A binder for this site on SoxS, a regulatory protein from Bacillota, faces a mixed chemical problem. Leucines and aromatic rings lie beside a short strand carrying arginine and histidine, so the binder meets greasy, polar and charged groups at close quarters. Every structure and binding outcome here is a prediction from a modelled complex, not a measurement.

Target sequence: MSIELIQKTIDYIDENIQEEITVDTLARIAGFSTYHYYRLFNSMIGLPVMEYVTKRKLQFALYELSNGKRIIDIAMNYGFETHAGFTKAFKRYYGYPPNLYRIHSPDNFLYLLGDKLC

Starting binder: HPLRERLAQYRAGEATIEVFRDRDKEDGRIIYVVEIPVNGKMMIIEVPEREMAEHMAAVFARR

This is the structural model for those sequences.
Amino acid sequence: MSIELIQKTIDYIDENIQEEITVDTLARIAGFSTYHYYRLFNSMIGLPVMEYVTKRKLQFALYELSNGKRIIDIAMNYGFETHAGFTKAFKRYYGYPPNLYRIHSPDNFLYLLGDKLC
Amino acid sequence: HPLRERLAQYRAGEATIEVFRDRDKEDGRIIYVVEIPVNGKMMIIEVPEREMAEHMAAVFARR
């Protein structure tokens, strides 16, 4: 039951990854208070939920980079606001600035990198 | 090109992420290649340094 509700919010994140995502919206979808959702998500996933959202955005960004999208456009499309903000977040998760990588991805299969609790 | 050398393997569930040393097809420089299988498909990442390739492989292996 609670696993399925958390999975529903993970699916929502992936389906709405380019839109604003708030803990309040995710908690409402799961049917929990914001406090309980925040703790439950962290307990099940091992990351705070908004950190998980950032991680997912950076995984989708790998596909965008493989298609030659400009870093500023990726940053704006995923809510990082600036090239520097995206670069900092990318470097934090992947270890190096995004311009040092040449990425070849034939499809946007990175949806499949998301957590699957069941 | 035929001189591709496998340097390392990282486990990612049932899949294996592999790191190779290869040469860039356009300029012949040494490059490092990370092959990341995802459900029967392959994402390929090329970087100029081995440490970068191994770090990227480790990031995806933690999934």

Initially, the binder's fourth strand pairs with target R102 and H104, while its helix lies against target Y94, Y96 and Y101. Below, residues numbered above 63 are the target's, and the rest are the binder's unless marked otherwise. Each design is made from the running best and compared with it, and its replacements carry forward only if predicted affinity improves.

Problem: What follows from H to R at position 1 and N to D at position 39?

Solution: Predicted affinity is about the same. Position 1 has no steady target contact in either form, and loop residue 39 rests on L112 whether neutral or acidic.

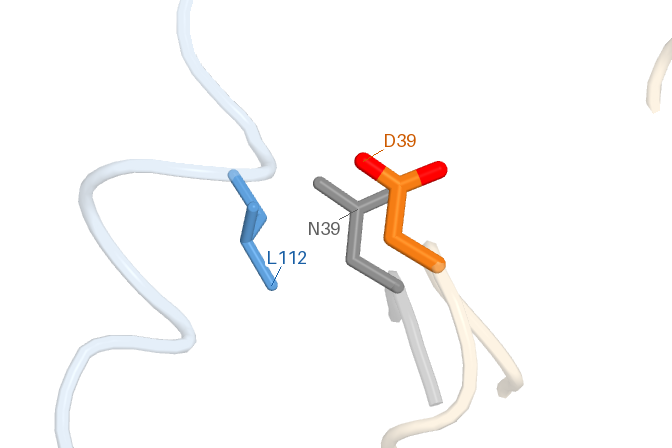
N to D at position 39 near L112, with the old side chain gray, the new one orange and target residues blue. In every panel, a dashed line is a polar contact in that particular model; the text counts only contacts that most of the models share.

Problem: How does the binder fare with R to S at position 4, M to Q at 42 and V to I at 47?

Solution: Computed binding goes down sharply, and no reliable pose emerges. Of the original residues, only V47 sits firmly against the target, at Y101. Isoleucine may crowd that spot, though its effect is not isolated.

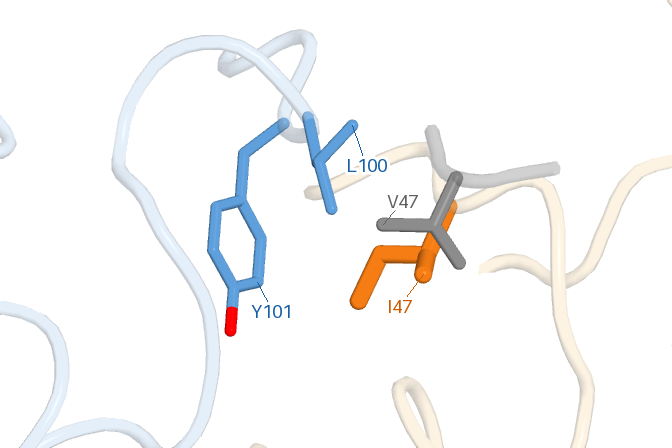
V to I at position 47, with target L100 and Y101.

Problem: What comes of I to Y at position 44, H to T at 55 and M to V at 56?

Solution: The modelled interaction gets weaker. Y44 keeps the strand pairing with H104, so the cost may lie in the helix, where T55 loses a hydrogen bond to the Y94 backbone and the shorter V56 no longer reaches Y94.

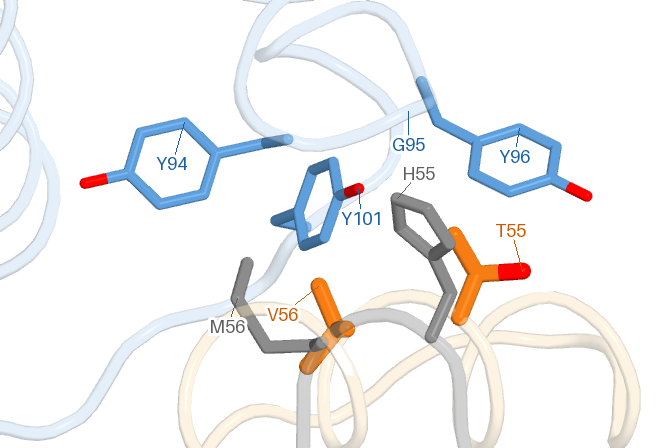
H to T at position 55 and M to V at 56, with target Y94, Y96 and Y101.

Problem: What is the effect of M to D at position 43 and R to W at 63?

Solution: The pair is expected to reduce affinity greatly, and the binder cannot be placed with confidence. R63 only grazes the target, whereas M43 nestles among target L62, I103, S105 and F109. Burying a carboxylate there is probably costly.

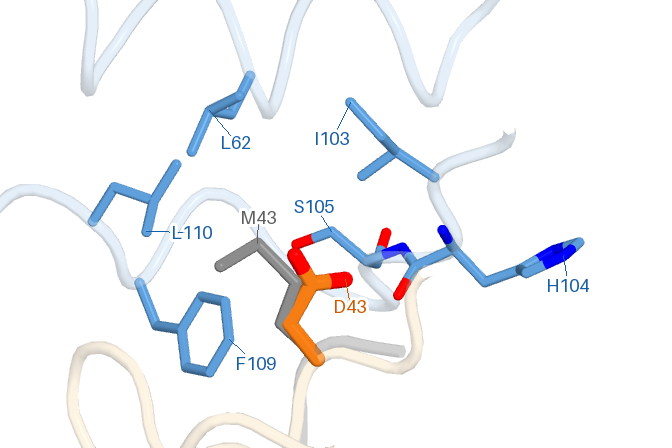
M to D at position 43, overlaid on the earlier pose, with target L62, I103 and F109.

Problem: How does binding respond to E to D at position 51, M to F at 52 and M to V at 56?

Solution: Predicted affinity is far lower, with no trustworthy pose. The two helix methionines fit against Y94, Y96, L100 and Y101, a surface that a rigid ring and a short branched side chain may follow poorly.

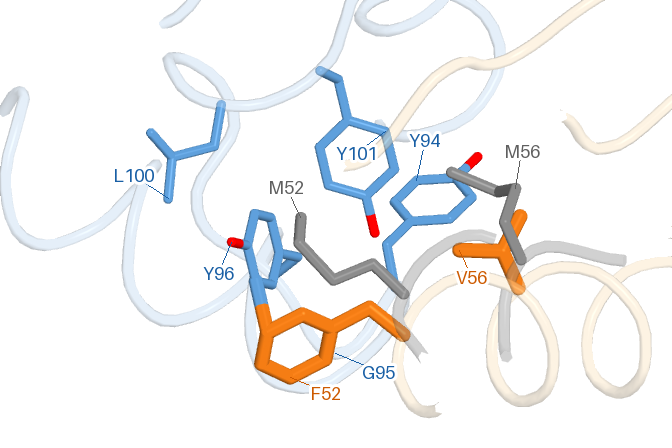
M to F at position 52 and M to V at 56, with target Y94, Y96 and Y101.

Problem: What happens with N to T at position 39, K to I at 41 and E to L at 46?

Solution: Computed binding holds roughly steady. I41 gains packing around F109 and L112. L46 keeps the backbone hydrogen bond to R102 but gives up the salt bridge, and a new one from E26 may compensate.

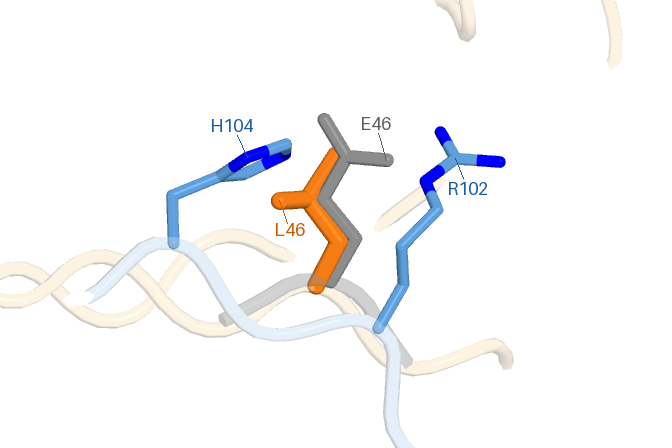
E to L at position 46, with target R102 and H104.

Problem: What do M to A at position 42, V to A at 47 and V to A at 59 bring?

Solution: Predicted affinity is higher, and this becomes the running best. A42 remains peripheral, while A47 and A59 still touch Y101 and Y94, respectively. H55 loses its hydrogen bond, but E51 gains one to Y96 and M52 reaches Y101. Smaller side chains may let the helix settle differently.

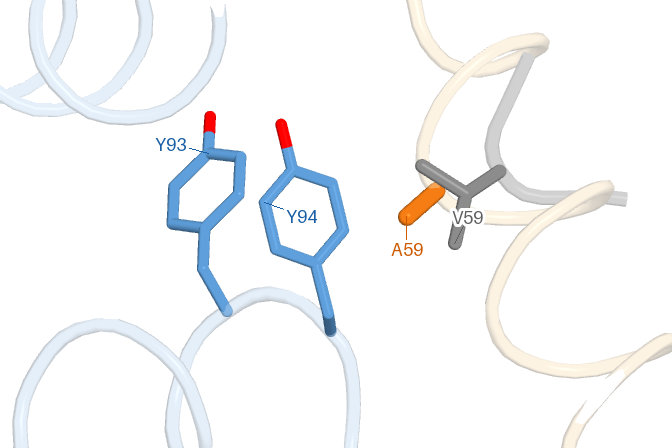
V to A at position 59, with target Y93 and Y94.

Problem: What follows from K to G at position 41, M to Q at 43 and E to L at 51?

Solution: The modelled interaction gets much weaker. Q43 hydrogen-bonds to S105 but leaves target L62, again suggesting that this spot prefers a nonpolar residue. G41 also loses most contact with P106, and L51 loses the hydrogen bond to Y96.

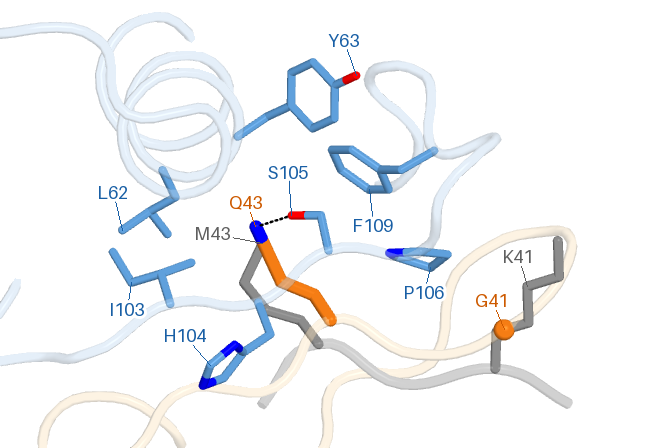
M to Q at position 43 and K to G at 41, with target L62, S105, P106 and F109.

Problem: How does the binder fare with A to R at position 12, N to R at 39 and E to D at 51?

Solution: Computed binding goes up, so all three replacements carry forward. The long arginines reach the target backbone, R12 hydrogen-bonding to L113 and R39 to L112. These gains may outweigh the lost hydrogen bond to Y96, which D51 still touches.

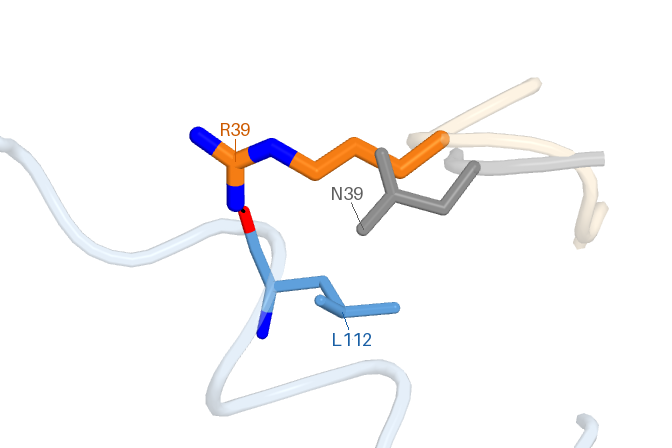
N to R at position 39, with target L112.

Problem: What comes of I to V at position 36, I to T at 44 and R to P at 63?

Solution: Predicted affinity hardly moves. Packing on F109 and H104 thins, and P63 trades target I45 for target G46. The backbone hydrogen bonds from position 44 to H104 and from 63 to target K55 survive, perhaps explaining the tolerance.

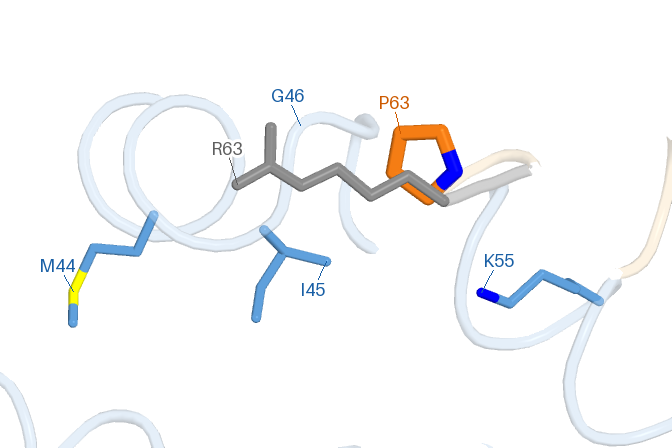
R to P at position 63, with target I45, G46 and K55.

Problem: What is the effect of I to L at position 36, I to W at 44 and M to Q at 52?

Solution: Computed binding goes down steeply. W44 preserves the H104 contacts, but L36 and V38 both leave F109. Polar Q52 keeps its backbone hydrogen bond to Y101 while its packing shifts from that residue to L100. Poorer coverage of both aromatic rings is a plausible cause.

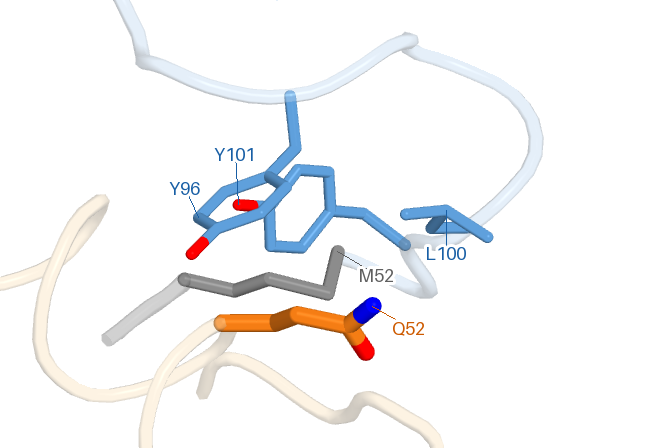
M to Q at position 52, with target Y96, L100 and Y101.

Problem: What happens with I to V at position 45, E to R at 46 and R to I at 62?

Solution: These replacements are expected to reduce affinity. V45 retains its partners, but R46 puts a positive charge beside R102 in place of a salt bridge, and I62 loses the hydrogen bond to the Y93 backbone. Either loss could contribute.

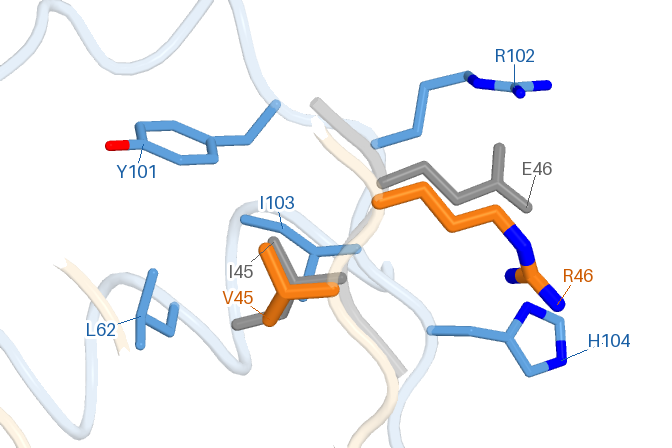
E to R at position 46 and I to V at 45, with target Y101, R102 and I103.

Problem: How does binding respond to P to L at position 48 and M to L at 52?

Solution: Predicted affinity is lower. L52 keeps methionine's partners, but loop residue 48 comes away from L100, and D51 from Y96. Proline's rigidity may help position the start of the helix.

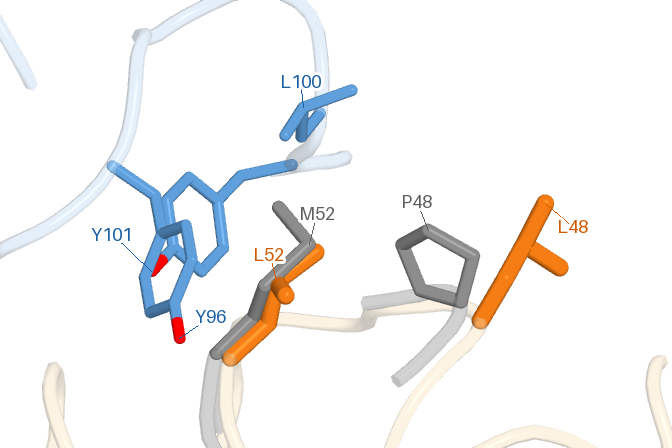
M to L at position 52 and P to L at 48, with target Y96, L100 and Y101.

Problem: What do D to E at position 24, V to G at 38 and R to K at 63 bring?

Solution: The modelled interaction gets weaker, and each replacement removes something. E24 misses the salt bridge to R102, G38 has no side chain to cover F109, L112 and L113, and K63 drops the hydrogen bond to the backbone of target I45.

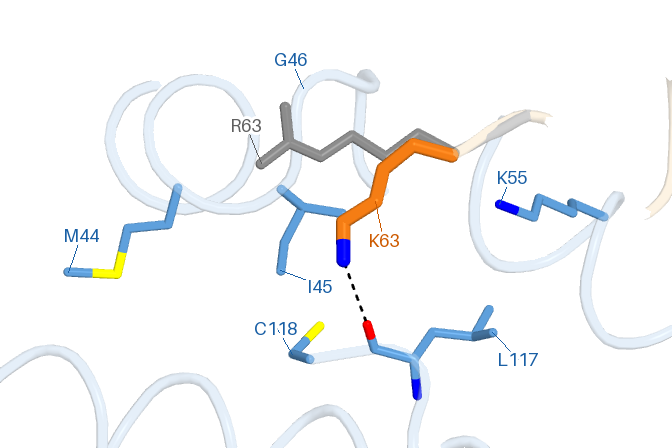
R to K at position 63, with target I45, G46 and K55.

Problem: What follows from E to K at position 46, H to M at 55 and A to W at 59?

Solution: Predicted affinity is much lower, and the pose is uncertain. Lysine may repel R102, and tryptophan may be too bulky for alanine's place against Y93 and Y94.

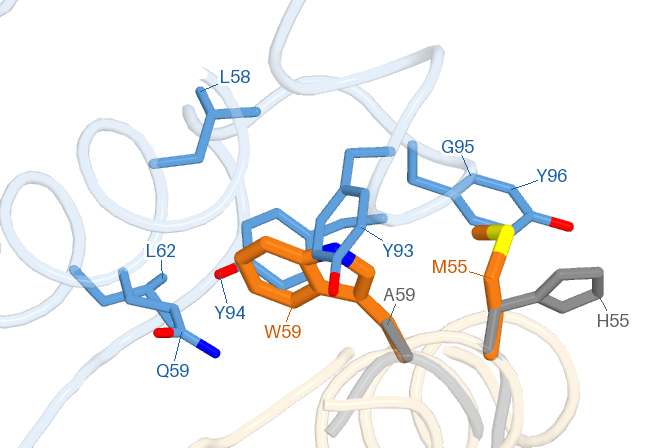
A to W at position 59 and H to M at 55, overlaid on the earlier pose, with target Y93, Y94 and Y96.

Problem: What comes of R to A at position 12, A to Q at 42 and H to R at 55?

Solution: Computed binding is essentially unchanged. Q42 stays at the margin, and R55 leans on Y96 as histidine does. The hydrogen bond from position 12 to L113 disappears, suggesting that it is dispensable.

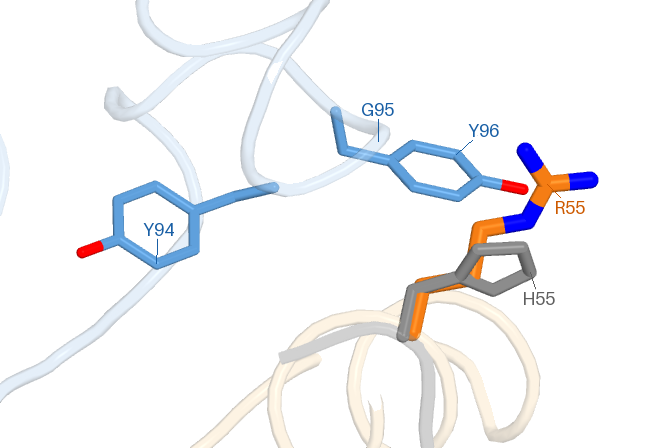
H to R at position 55, with target Y94, G95 and Y96.

Problem: How does the binder fare with D to E at position 24, I to A at 44 and I to V at 45?

Solution: The modelled interaction gets far weaker. This time E24 keeps the salt bridge, and V45 still meets Y101 and I103. A44 retains only its backbone link to H104, and I36 leaves F109. Trimming adjacent strand residues may loosen the fit, though the contacts do not fully explain so large a drop.

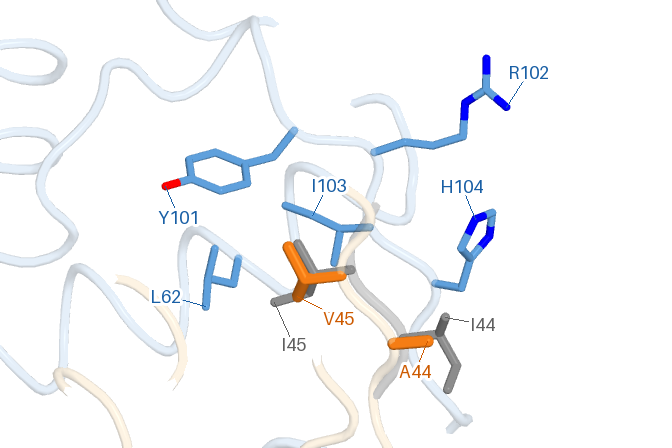
I to V at position 45 and I to A at 44, with target Y101, I103 and H104.

Problem: What happens with P to T at position 37 and R to P at 63?

Solution: The pair is expected to enhance affinity and joins the running best. Position 37 has no steady target contact either way, and P63 keeps only the backbone hydrogen bond to target K55. Elsewhere, K41 reaches F109, and R12 forms a salt bridge with D115 while nearing the like charge of target K55. Since P63 also appears in an earlier design with no gain, removing proline from the third strand may be what helps.

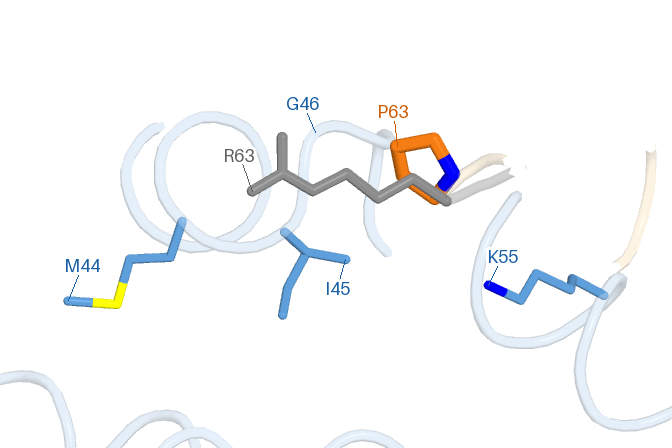
R to P at position 63, with target I45, G46 and K55.

Problem: What is the effect of I to V at position 36, K to V at 41 and A to M at 42?

Solution: Predicted affinity stays about level. Both valines maintain the packing on F109, V41 adds P106, and residue 42 still only brushes the target.

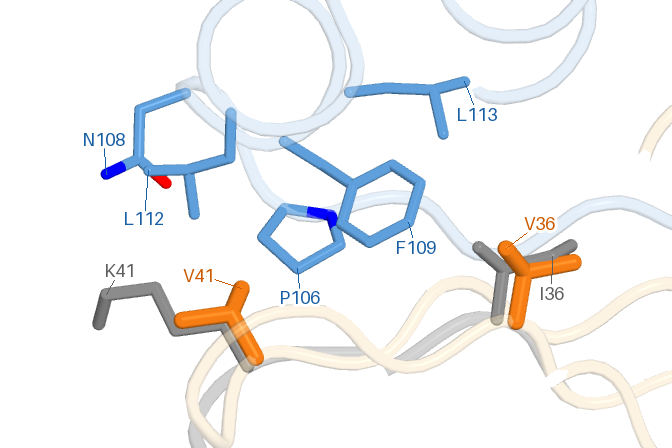
K to V at position 41 and I to V at 36, with target P106, F109 and L112.

The best design overall is the one that introduces T37 and P63, inheriting R12, R39, A42, A47, D51 and A59. Its modelled interface is confident, and its predicted affinity is far higher than the starting binder's.

Final binder: HPLRERLAQYRRGEATIEVFRDRDKEDGRIIYVVEITVRGKAMIIEAPERDMAEHMAAAFARP

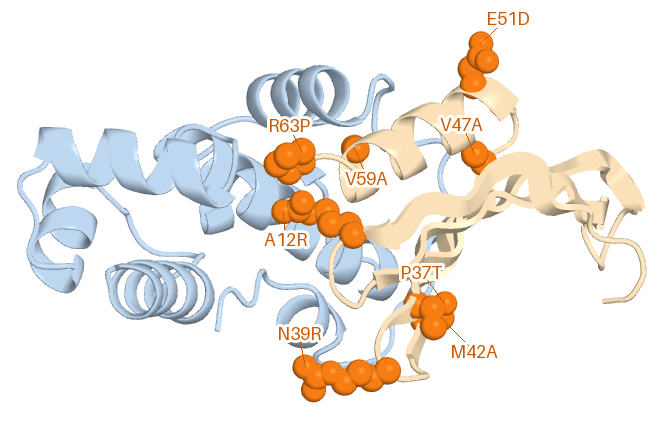
The final complex, with the target pale blue, the binder pale orange and side chains that differ from the start as orange spheres.

Because the replacements come in groups, preferences at single positions are inferences. The predictions favor a strand paired with target H104 and R102 through binder positions 44 and 46, with methionine at 43 and isoleucine at 45 covering the adjacent hydrophobic surface. They favor acidic side chains near R102, as at 24 and 46, and nonpolar ones at 36 and 38 against F109. Along the helix, they favor flexible methionines at 52 and 56 against the target's tyrosines, supported by proline at 48 and small residues at 47 and 59. F60, never varied, covers target L62 and L113. The changes to avoid, on these predictions, are polarity at 43, positive charge at 46, bulk at 47 or 59, and trimming the hydrophobic side chains at 38, 45 or 56.